The target is the copper chaperone PCu(A)C from a Rhodocyclaceae bacterium. The site spans several strands, their neighbouring loops and a short helix, and mixes methionines with charged residues.

Target sequence: MSFRSHWQGLAASLLLMATAQAAHADVLAIRDAYVREMPPVARNTAAFLVLANPGQAAVTVVGASTPAAARAELHDHLRDGEVMRMRRVESVEVPAGGEVRFAPGGLHVMLMDLAAPLRAGQVVAIDLVLADGQHVTVQAPVRPMATMGMPPAAGGGHGDMRH

Starting 71-residue minibinder: MTKEEVIKELEKLLKKLKKKHPKTQKKLKKEIDKVIKSGEDIDSMKLKIKNPPEEVYDILLYVPSNLKILQ

Modelled complex:
């Protein structure tokens, strides 16, 4: 009569163990990655991101590739006095404990000869090649061209999108 | 992809810039027209714009990808 227990109480104790997902200990931490949506006739676009180096030694990015484009290059808008030029750069160094920002008007990953038009909501995989031969994979959502022109949600103040 | 399609899209981007930044648009269009007419590489374009708005950078991504068609 008093059969316990197919009553499980399987409870909760397993939940306390090791539910931490492994954080990737990549050589670089990637934040705020995105690809710019461009009109369908455009053959190129750019990726932007933040490269953070939590380590004790500088890390140098020397290249990029993606299945979304025939070529990917590191580019910058370089200033010489008041004049701005667009140039390919051979490498980008991220100082130990520092960050480097790829943003409109500065460093960017140029994606050249796109395999197909990229649309907002797609995610582009970008492979960064480091000087020591290591690779860092970036997952970059395509952002719409009108993202910064969108009216804020009714809540206003959301997302600090005002500039 | 036709030259007419490429020009129409460039005109849309320039119109978006003109709405908020008409003096900047005039400057940028002038430099773009010079590069198109000269047959030179986009790297030869010299742009004297302080604190360029986002729309300038959209155009600077667009023009190089289509420069061969525009020239």
């Amino acid at each position: 009569m008093s059969f316990r227990s197919h009553w499980q109480g399987l409870a909760a104790s397993l939940l306390l163990m090791a539910t931490a997902q492994a954080a990737h200990a990549d050589v670089l931490a990637i934040r705020d990655a995105y690809v710019r949506e461009m009109p369908p006739v455009a053959r190129n676009t750019a990726a932007f991101l933040v490269l953070a180096n939590p380590g004790q030694a500088a890390v140098t990015v020397v290249g990029a590739s993606t299945p979304a484009a025939a070529r990917a290059e590191l580019h910058d808008h370089l200033r010489d006095g008041e004049v701005m030029r667009m140039r390919r750069v051979e490498s980008v160094e991220v100082p130990a404990g520092g960050e480097v920002r790829f943003a409109p008007g500065g460093l960017h990953v140029m994606l050249m000869d796109l395999a197909a038009p990229l649309r907002a909501g797609q995610v582009v995989a970008i492979d960064l090649v480091l000087a020591d031969g290591q690779h860092v994979t970036v997952q970059a959502p395509v952002r719409p061209m009108a993202t910064m022109g969108m009216p804020p949600a009714a809540g206003g103040g959301h997302g600090d999108m005002r500039h | 992809m036709t030259k007419e399609e490429v020009i129409k899209e460039l005109e849309k981007l320039l119109k978006k810039l003109k709405k908020k930044h008409p003096k900047t648009q005039k400057k940028l269009k002038k430099e773009i027209d010079k590069v198109i007419k000269s047959g030179e590489d986009i790297d030869s374009m010299k742009l004297k714009i302080k604190n360029p708005p986002e729309e300038v950078y959209d155009i600077l991504l667009y023009v190089p990808s289509n420069l061969k068609i525009l020239q």

The structures here, and every effect on binding, come from computation rather than experiment. Each variant is built on the best design so far, the current lead, and compared with it.

## Position 60

What is the binding verdict on Leu60→Ile? Favourable: predicted binding is stronger, and the variant becomes the current lead. In the binder's third helix, leucine rests on target Met86, whereas isoleucine rests on target His77. Binder Asp43 and Ser65 also gain backbone hydrogen bonds to target Met86 and Asn44, respectively. Branching closer to the backbone may let the helix settle more snugly.

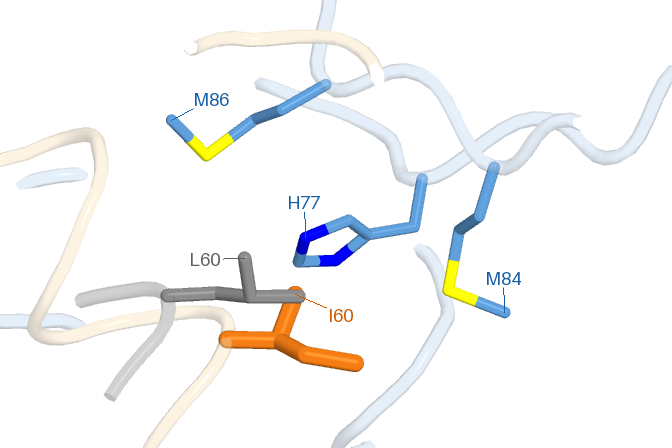
Leu60→Ile, with the old side chain gray, the new one orange, and target His77, Met84 and Met86 blue. Dashes in these pictures mark polar contacts in a single prediction; the text goes by what most predictions agree on, which may be fewer bonds.

## Position 13

Does Leu13→Glu favour or disfavour binding? It disfavours binding in the model, so leucine stays. Both side chains reach from the first helix to target Met145. Glutamate brings a charge to that greasy contact without finding a polar partner, which may explain the loss.

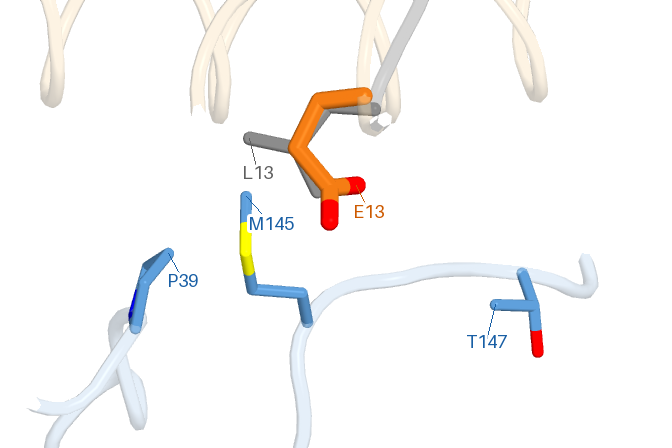
Leu13→Glu near target Pro39, Met145 and Thr147.

## Position 47

Compared with the current lead, does Leu47→Arg improve binding? No, predicted binding declines, and the swap is dropped. In this binder loop, leucine lies against target Met84 while its backbone hydrogen-bonds to target Arg79 and Glu82. Arginine keeps only the Glu82 bond, suggesting that a long, charged side chain seats the loop poorly.

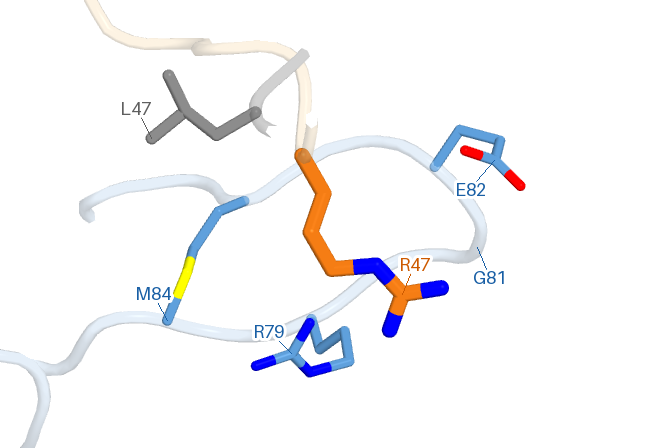
Leu47→Arg beside target Arg79, Glu82 and Met84.

## Positions 5, 44 and 61

What is the verdict on Glu5→Trp, Ser44→Asp and Leu61→Gln together? Strongly unfavourable: predicted binding is far weaker, and none is kept. In the current lead, Glu5 touches target Val41, Ser44 hydrogen-bonds to target Arg85, and Leu61 nestles among target Met38, Ala46 and Met110. The variant cannot be placed reliably on the target. A polar glutamine in that hydrophobic patch is a plausible cause, but the swaps cannot be separated.

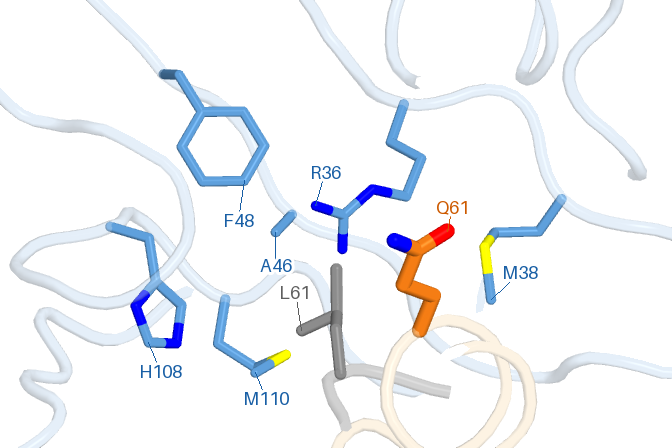
Leu61→Gln among target Met38, Ala46, Phe48 and Met110.

## Position 66

Does Asn66→Leu help or hinder binding? It does neither in the prediction, so asparagine stays. From the third helix, asparagine contacts target Ala42 and hydrogen-bonds to the backbone of target Arg43 and Asn44. Leucine cannot make those bonds and only grazes target Val41. The binder shifts, however, and new contacts with target Val83 and Met84 may compensate.

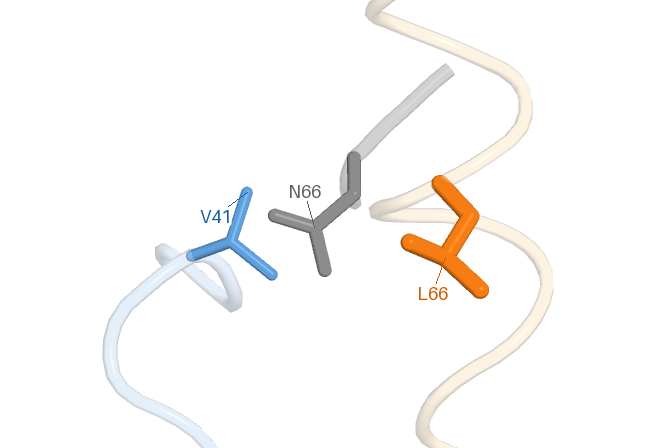
Asn66→Leu near target Val41, with the old binder laid onto the new pose.

## Positions 13, 44 and 57

Do Leu13→Gln, Ser44→Tyr and Tyr57→Ile together improve on the current lead? No, computed binding falls sharply, and all are discarded. The swaps replace leucine against target Met145, the serine bonded to target Arg85, and a third-helix tyrosine spread across target Met84, Pro104 and Gly105. No dependable binding arrangement emerges. Isoleucine may be too small to replace the ring, though either of the other swaps could be responsible.

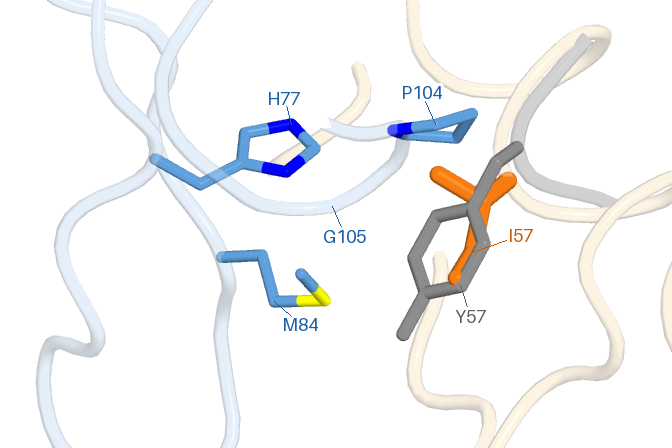
Tyr57→Ile beside target His77, Met84, Pro104 and Gly105.

## Position 5

What is the binding verdict on Glu5→Asn? Indifferent: no real change is predicted, and glutamate is retained. Glutamate in the first helix leans on target Val41, which the shorter asparagine only brushes. That contact appears to contribute little, and valine offers the charge no partner.

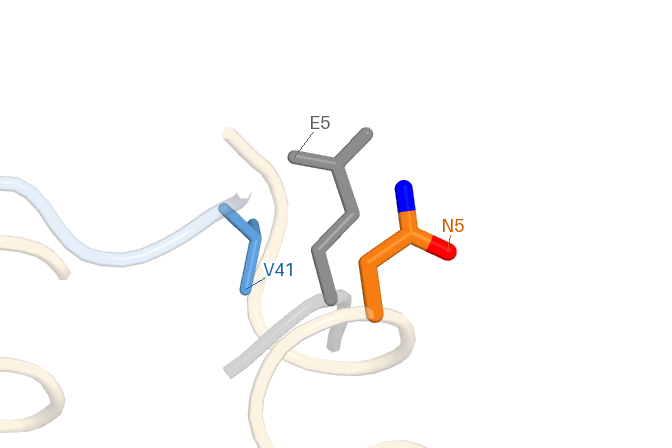
Glu5→Asn next to target Val41.

## Position 47 again

Does Leu47→Asn favour or disfavour binding? It is predicted to disfavour binding, so leucine remains. Asparagine still touches target Met84, but the backbone hydrogen bonds to target Arg79 and Glu82 disappear. Taken with the arginine variant, this suggests that a hydrophobic side chain helps hold the loop where its backbone can meet the target.

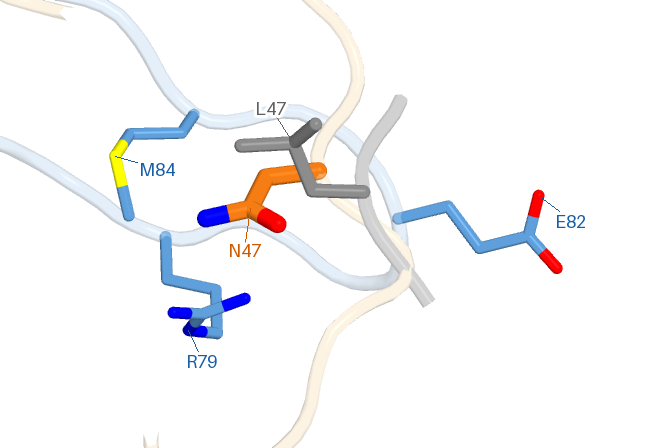
Leu47→Asn beside target Arg79, Glu82 and Met84.

## Positions 13, 45 and 64

Compared with the current lead, do Leu13→Glu, Met45→Ile and Pro64→Thr improve binding? Yes, modelled binding improves, and all three are carried forward. Glu13 keeps the contact with target Met145 and now hydrogen-bonds to target Thr147. Ile45 preserves its strand's backbone pairing with target Met84, and Thr64, like proline, touches target Met86.

Isoleucine generally suits strands, and removing proline may relax the third helix, but no single swap can take the credit. Glu13 on its own lowers predicted binding and lacks the Thr147 bond, so its effect may depend on its companions.

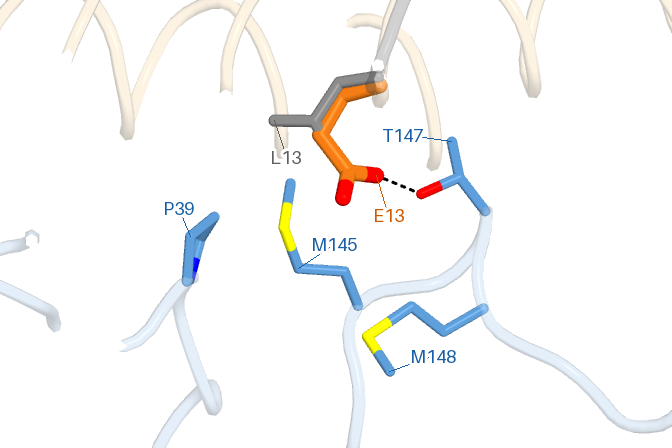
Leu13→Glu near target Pro39, Met145, Thr147 and Met148.

## Position 21

What is the verdict on His21→Tyr? Indifferent: predicted binding is about the same, and histidine stays. Neither ring in this binder loop makes a lasting contact with the target, which fits the lack of effect.

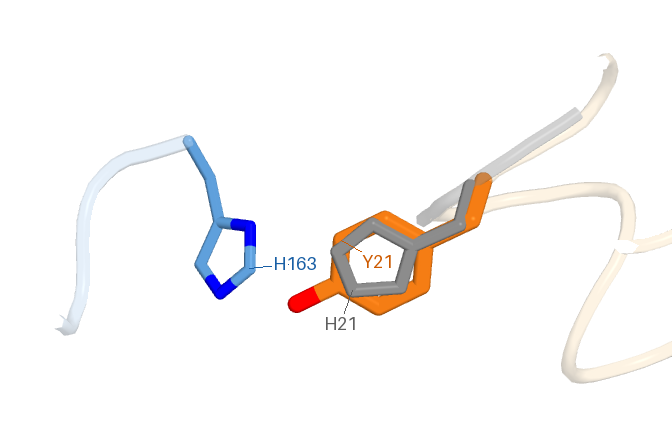
His21→Tyr with target His163.

## Position 54

Does Glu54→Ala work for or against binding? Heavily against it in the model, and the swap is rejected. Glutamate in the third helix forms a salt bridge with target Arg36 and lies against target Pro104 and Ala146. Alanine has neither the charge nor the reach, and the variant finds no convincing placement. The salt bridge is probably an anchor, though the lost packing may matter too.

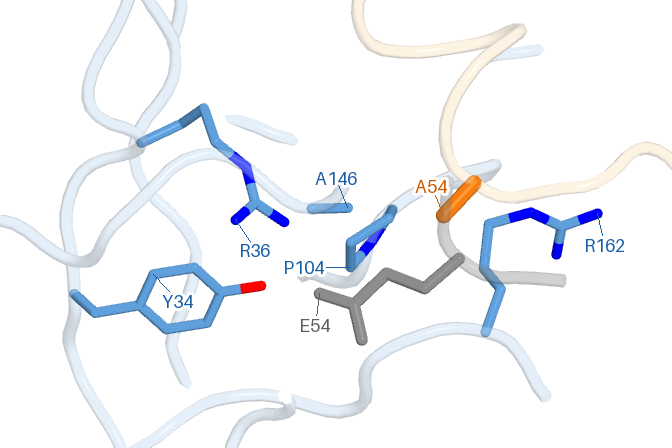
Glu54→Ala near target Tyr34, Arg36, Pro104 and Ala146.

## Position 1

Does Met1→Asn bind better than the current lead? No, it is predicted to bind more weakly, so methionine is kept. At the binder's tip, methionine lies along target Val41, Ala42 and Arg43, whereas asparagine makes no persistent contact. Binder Glu9 also loses target Val41. A long, nonpolar side chain seems better suited to covering this target loop.

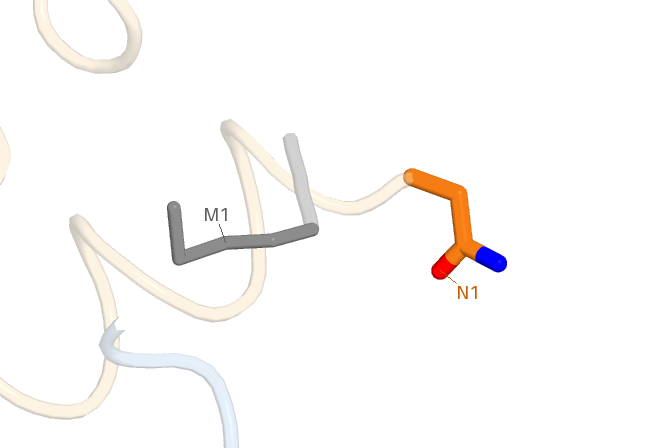
Met1→Asn, with the old binder laid onto the new pose and no target residue close enough to draw.

## Positions 45, 54 and 61

What is the verdict on Ile45→Tyr, Glu54→Phe and Leu61→Met together? Very unfavourable: expected binding is far weaker, and the current lead stands. Beforehand, Ile45 pairs with the backbone of target Met84, Glu54 bridges to target Arg36, and Leu61 sits against target Met38, Ala46 and Met110. Afterwards, the binder's position is too uncertain to assign contacts. Losing the acid at 54 could suffice, given the alanine result, but the other swaps may contribute.

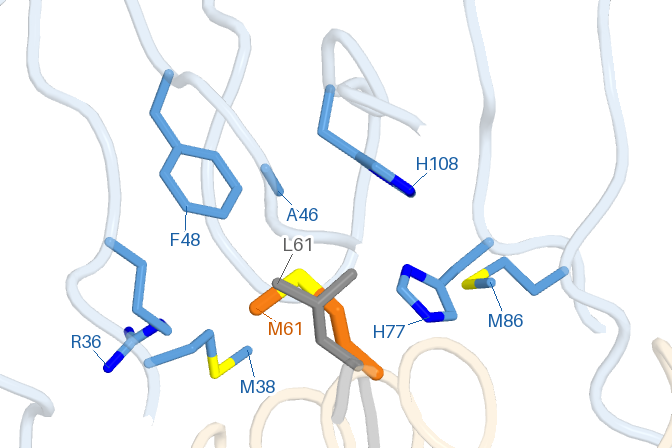
Leu61→Met among target Arg36, Met38, Ala46 and Phe48.

## Position 24

Does Thr24→Asp favour or disfavour binding? It favours binding in the prediction, and the variant becomes the current lead. Neither residue, in the binder's second helix, holds a contact with the target, so the contacts do not explain the gain. An effect on the binder's own fold is possible.

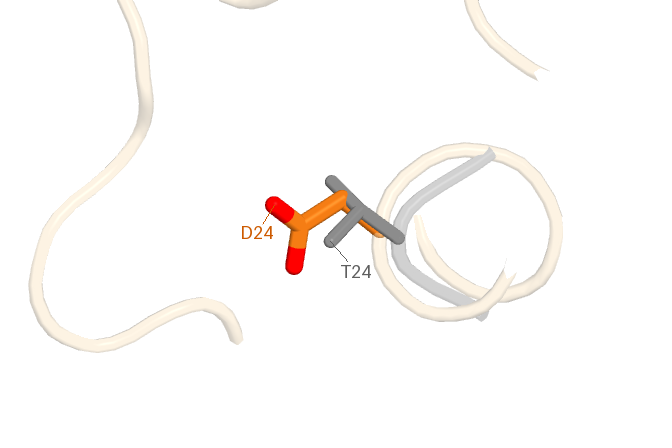
Thr24→Asp, with no target residue close enough to draw.

## Position 9

Against the current lead, does Glu9→Asp improve binding? No, predicted binding drops steeply, and glutamate stays. From the first helix, glutamate reaches target Pro39 and Val41, while aspartate reaches only Pro39. Binder Val6 also loses target Val41, and binder Leu47 loses target Met84. Since the charge is unchanged, glutamate's extra length is probably what counts.

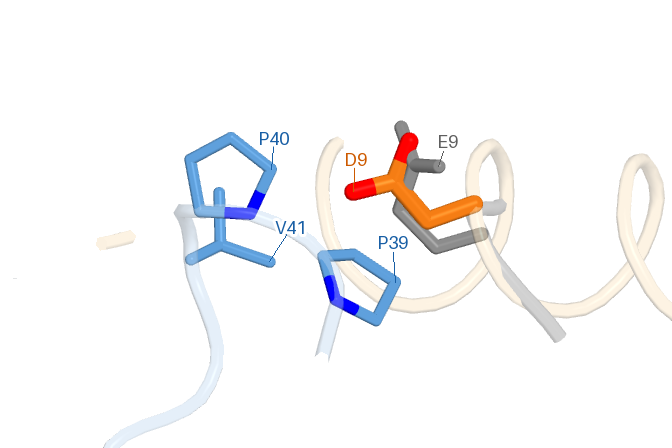
Glu9→Asp beside target Pro39, Pro40 and Val41.

## Position 66 again

What is the binding verdict on Asn66→Arg? Unfavourable: computed binding is weaker, and the swap is set aside. Arginine trades asparagine's hydrogen bonds to the backbone of target Arg43 and Asn44 for one to the backbone of target Val41, and brings its positive charge close to Arg43. Neutral leucine gives up the original bonds at no net predicted cost, so repulsion is a likely culprit.

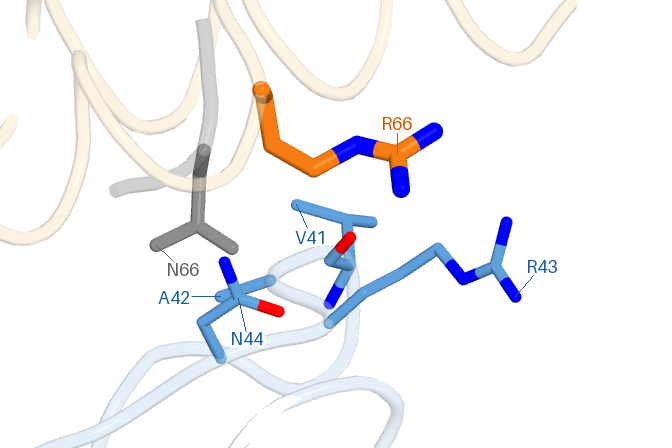
Asn66→Arg against target Val41, Ala42, Arg43 and Asn44.

## Position 55

Does Glu55→Asn help or hinder binding? It greatly hinders binding in the model, so glutamate is retained. Glutamate in the third helix lies against target Ala146 and Thr147, while asparagine keeps no stable contact. Binder Lys20 also loses its hydrogen bond to the backbone of target Ala146. Length, charge or both may help hold the binder against this short target helix.

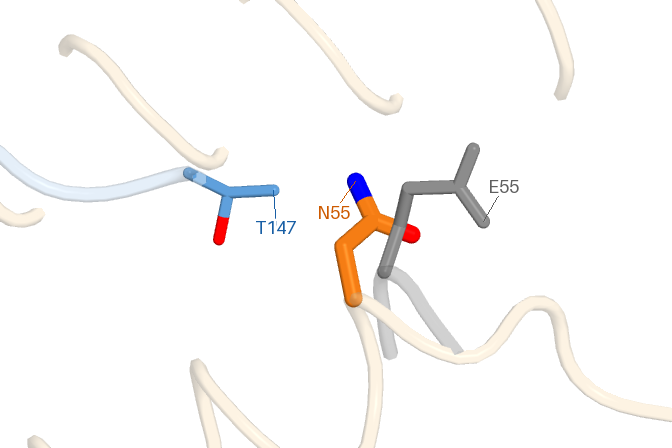
Glu55→Asn near target Thr147, with the old binder laid onto the new pose.

## What does this target want from a binder?

The best design overall carries Leu13→Glu, Thr24→Asp, Met45→Ile, Leu60→Ile and Pro64→Thr. It is predicted to bind far better than the starting design, with a confidently modelled interface.

Final sequence: MTKEEVIKELEKELKKLKKKHPKDQKKLKKEIDKVIKSGEDIDSIKLKIKNPPEEVYDIILYVTSNLKILQ

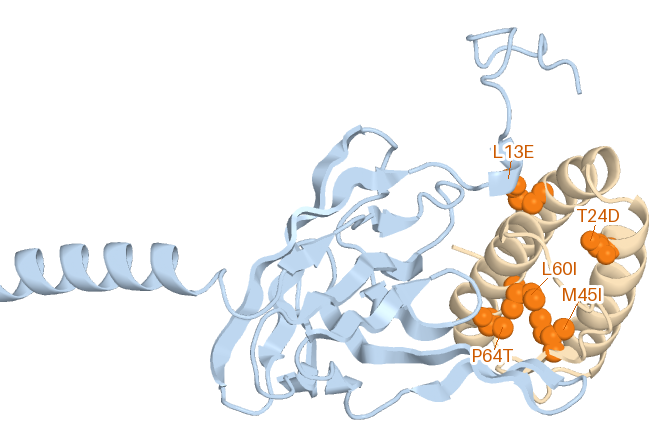
The final complex, with the target pale blue, the binder pale orange, and side chains that differ from the start as orange spheres.

The predictions favour a third helix that combines acidic and hydrophobic side chains. Binder Glu54 and Asp58 form salt bridges with target Arg36, Glu55 meets target Ala146 and Thr147, and Ile60 rests on target His77 and Met84. Binder Tyr57, Leu61 and Tyr62 cover methionine-rich surface, although none is tested alone.

On one flank, the models favour backbone hydrogen bonds from binder residues 43, 45 and 47 to target Met86, Met84 and Glu82, with leucine at 47. On the other, they favour the reach of binder Met1 and Glu9 over the target loop around Val41. Aspartate at binder position 24 is preferred for unclear reasons, while positions 5 and 21 look more forgiving.

The predictions argue against removing the acid at binder position 54 or 55, shortening the side chain at 1 or 9, making 47 polar, or placing a positive charge at 66 beside target Arg43. They support glutamate at 13 only in the company of Ile45 and Thr64.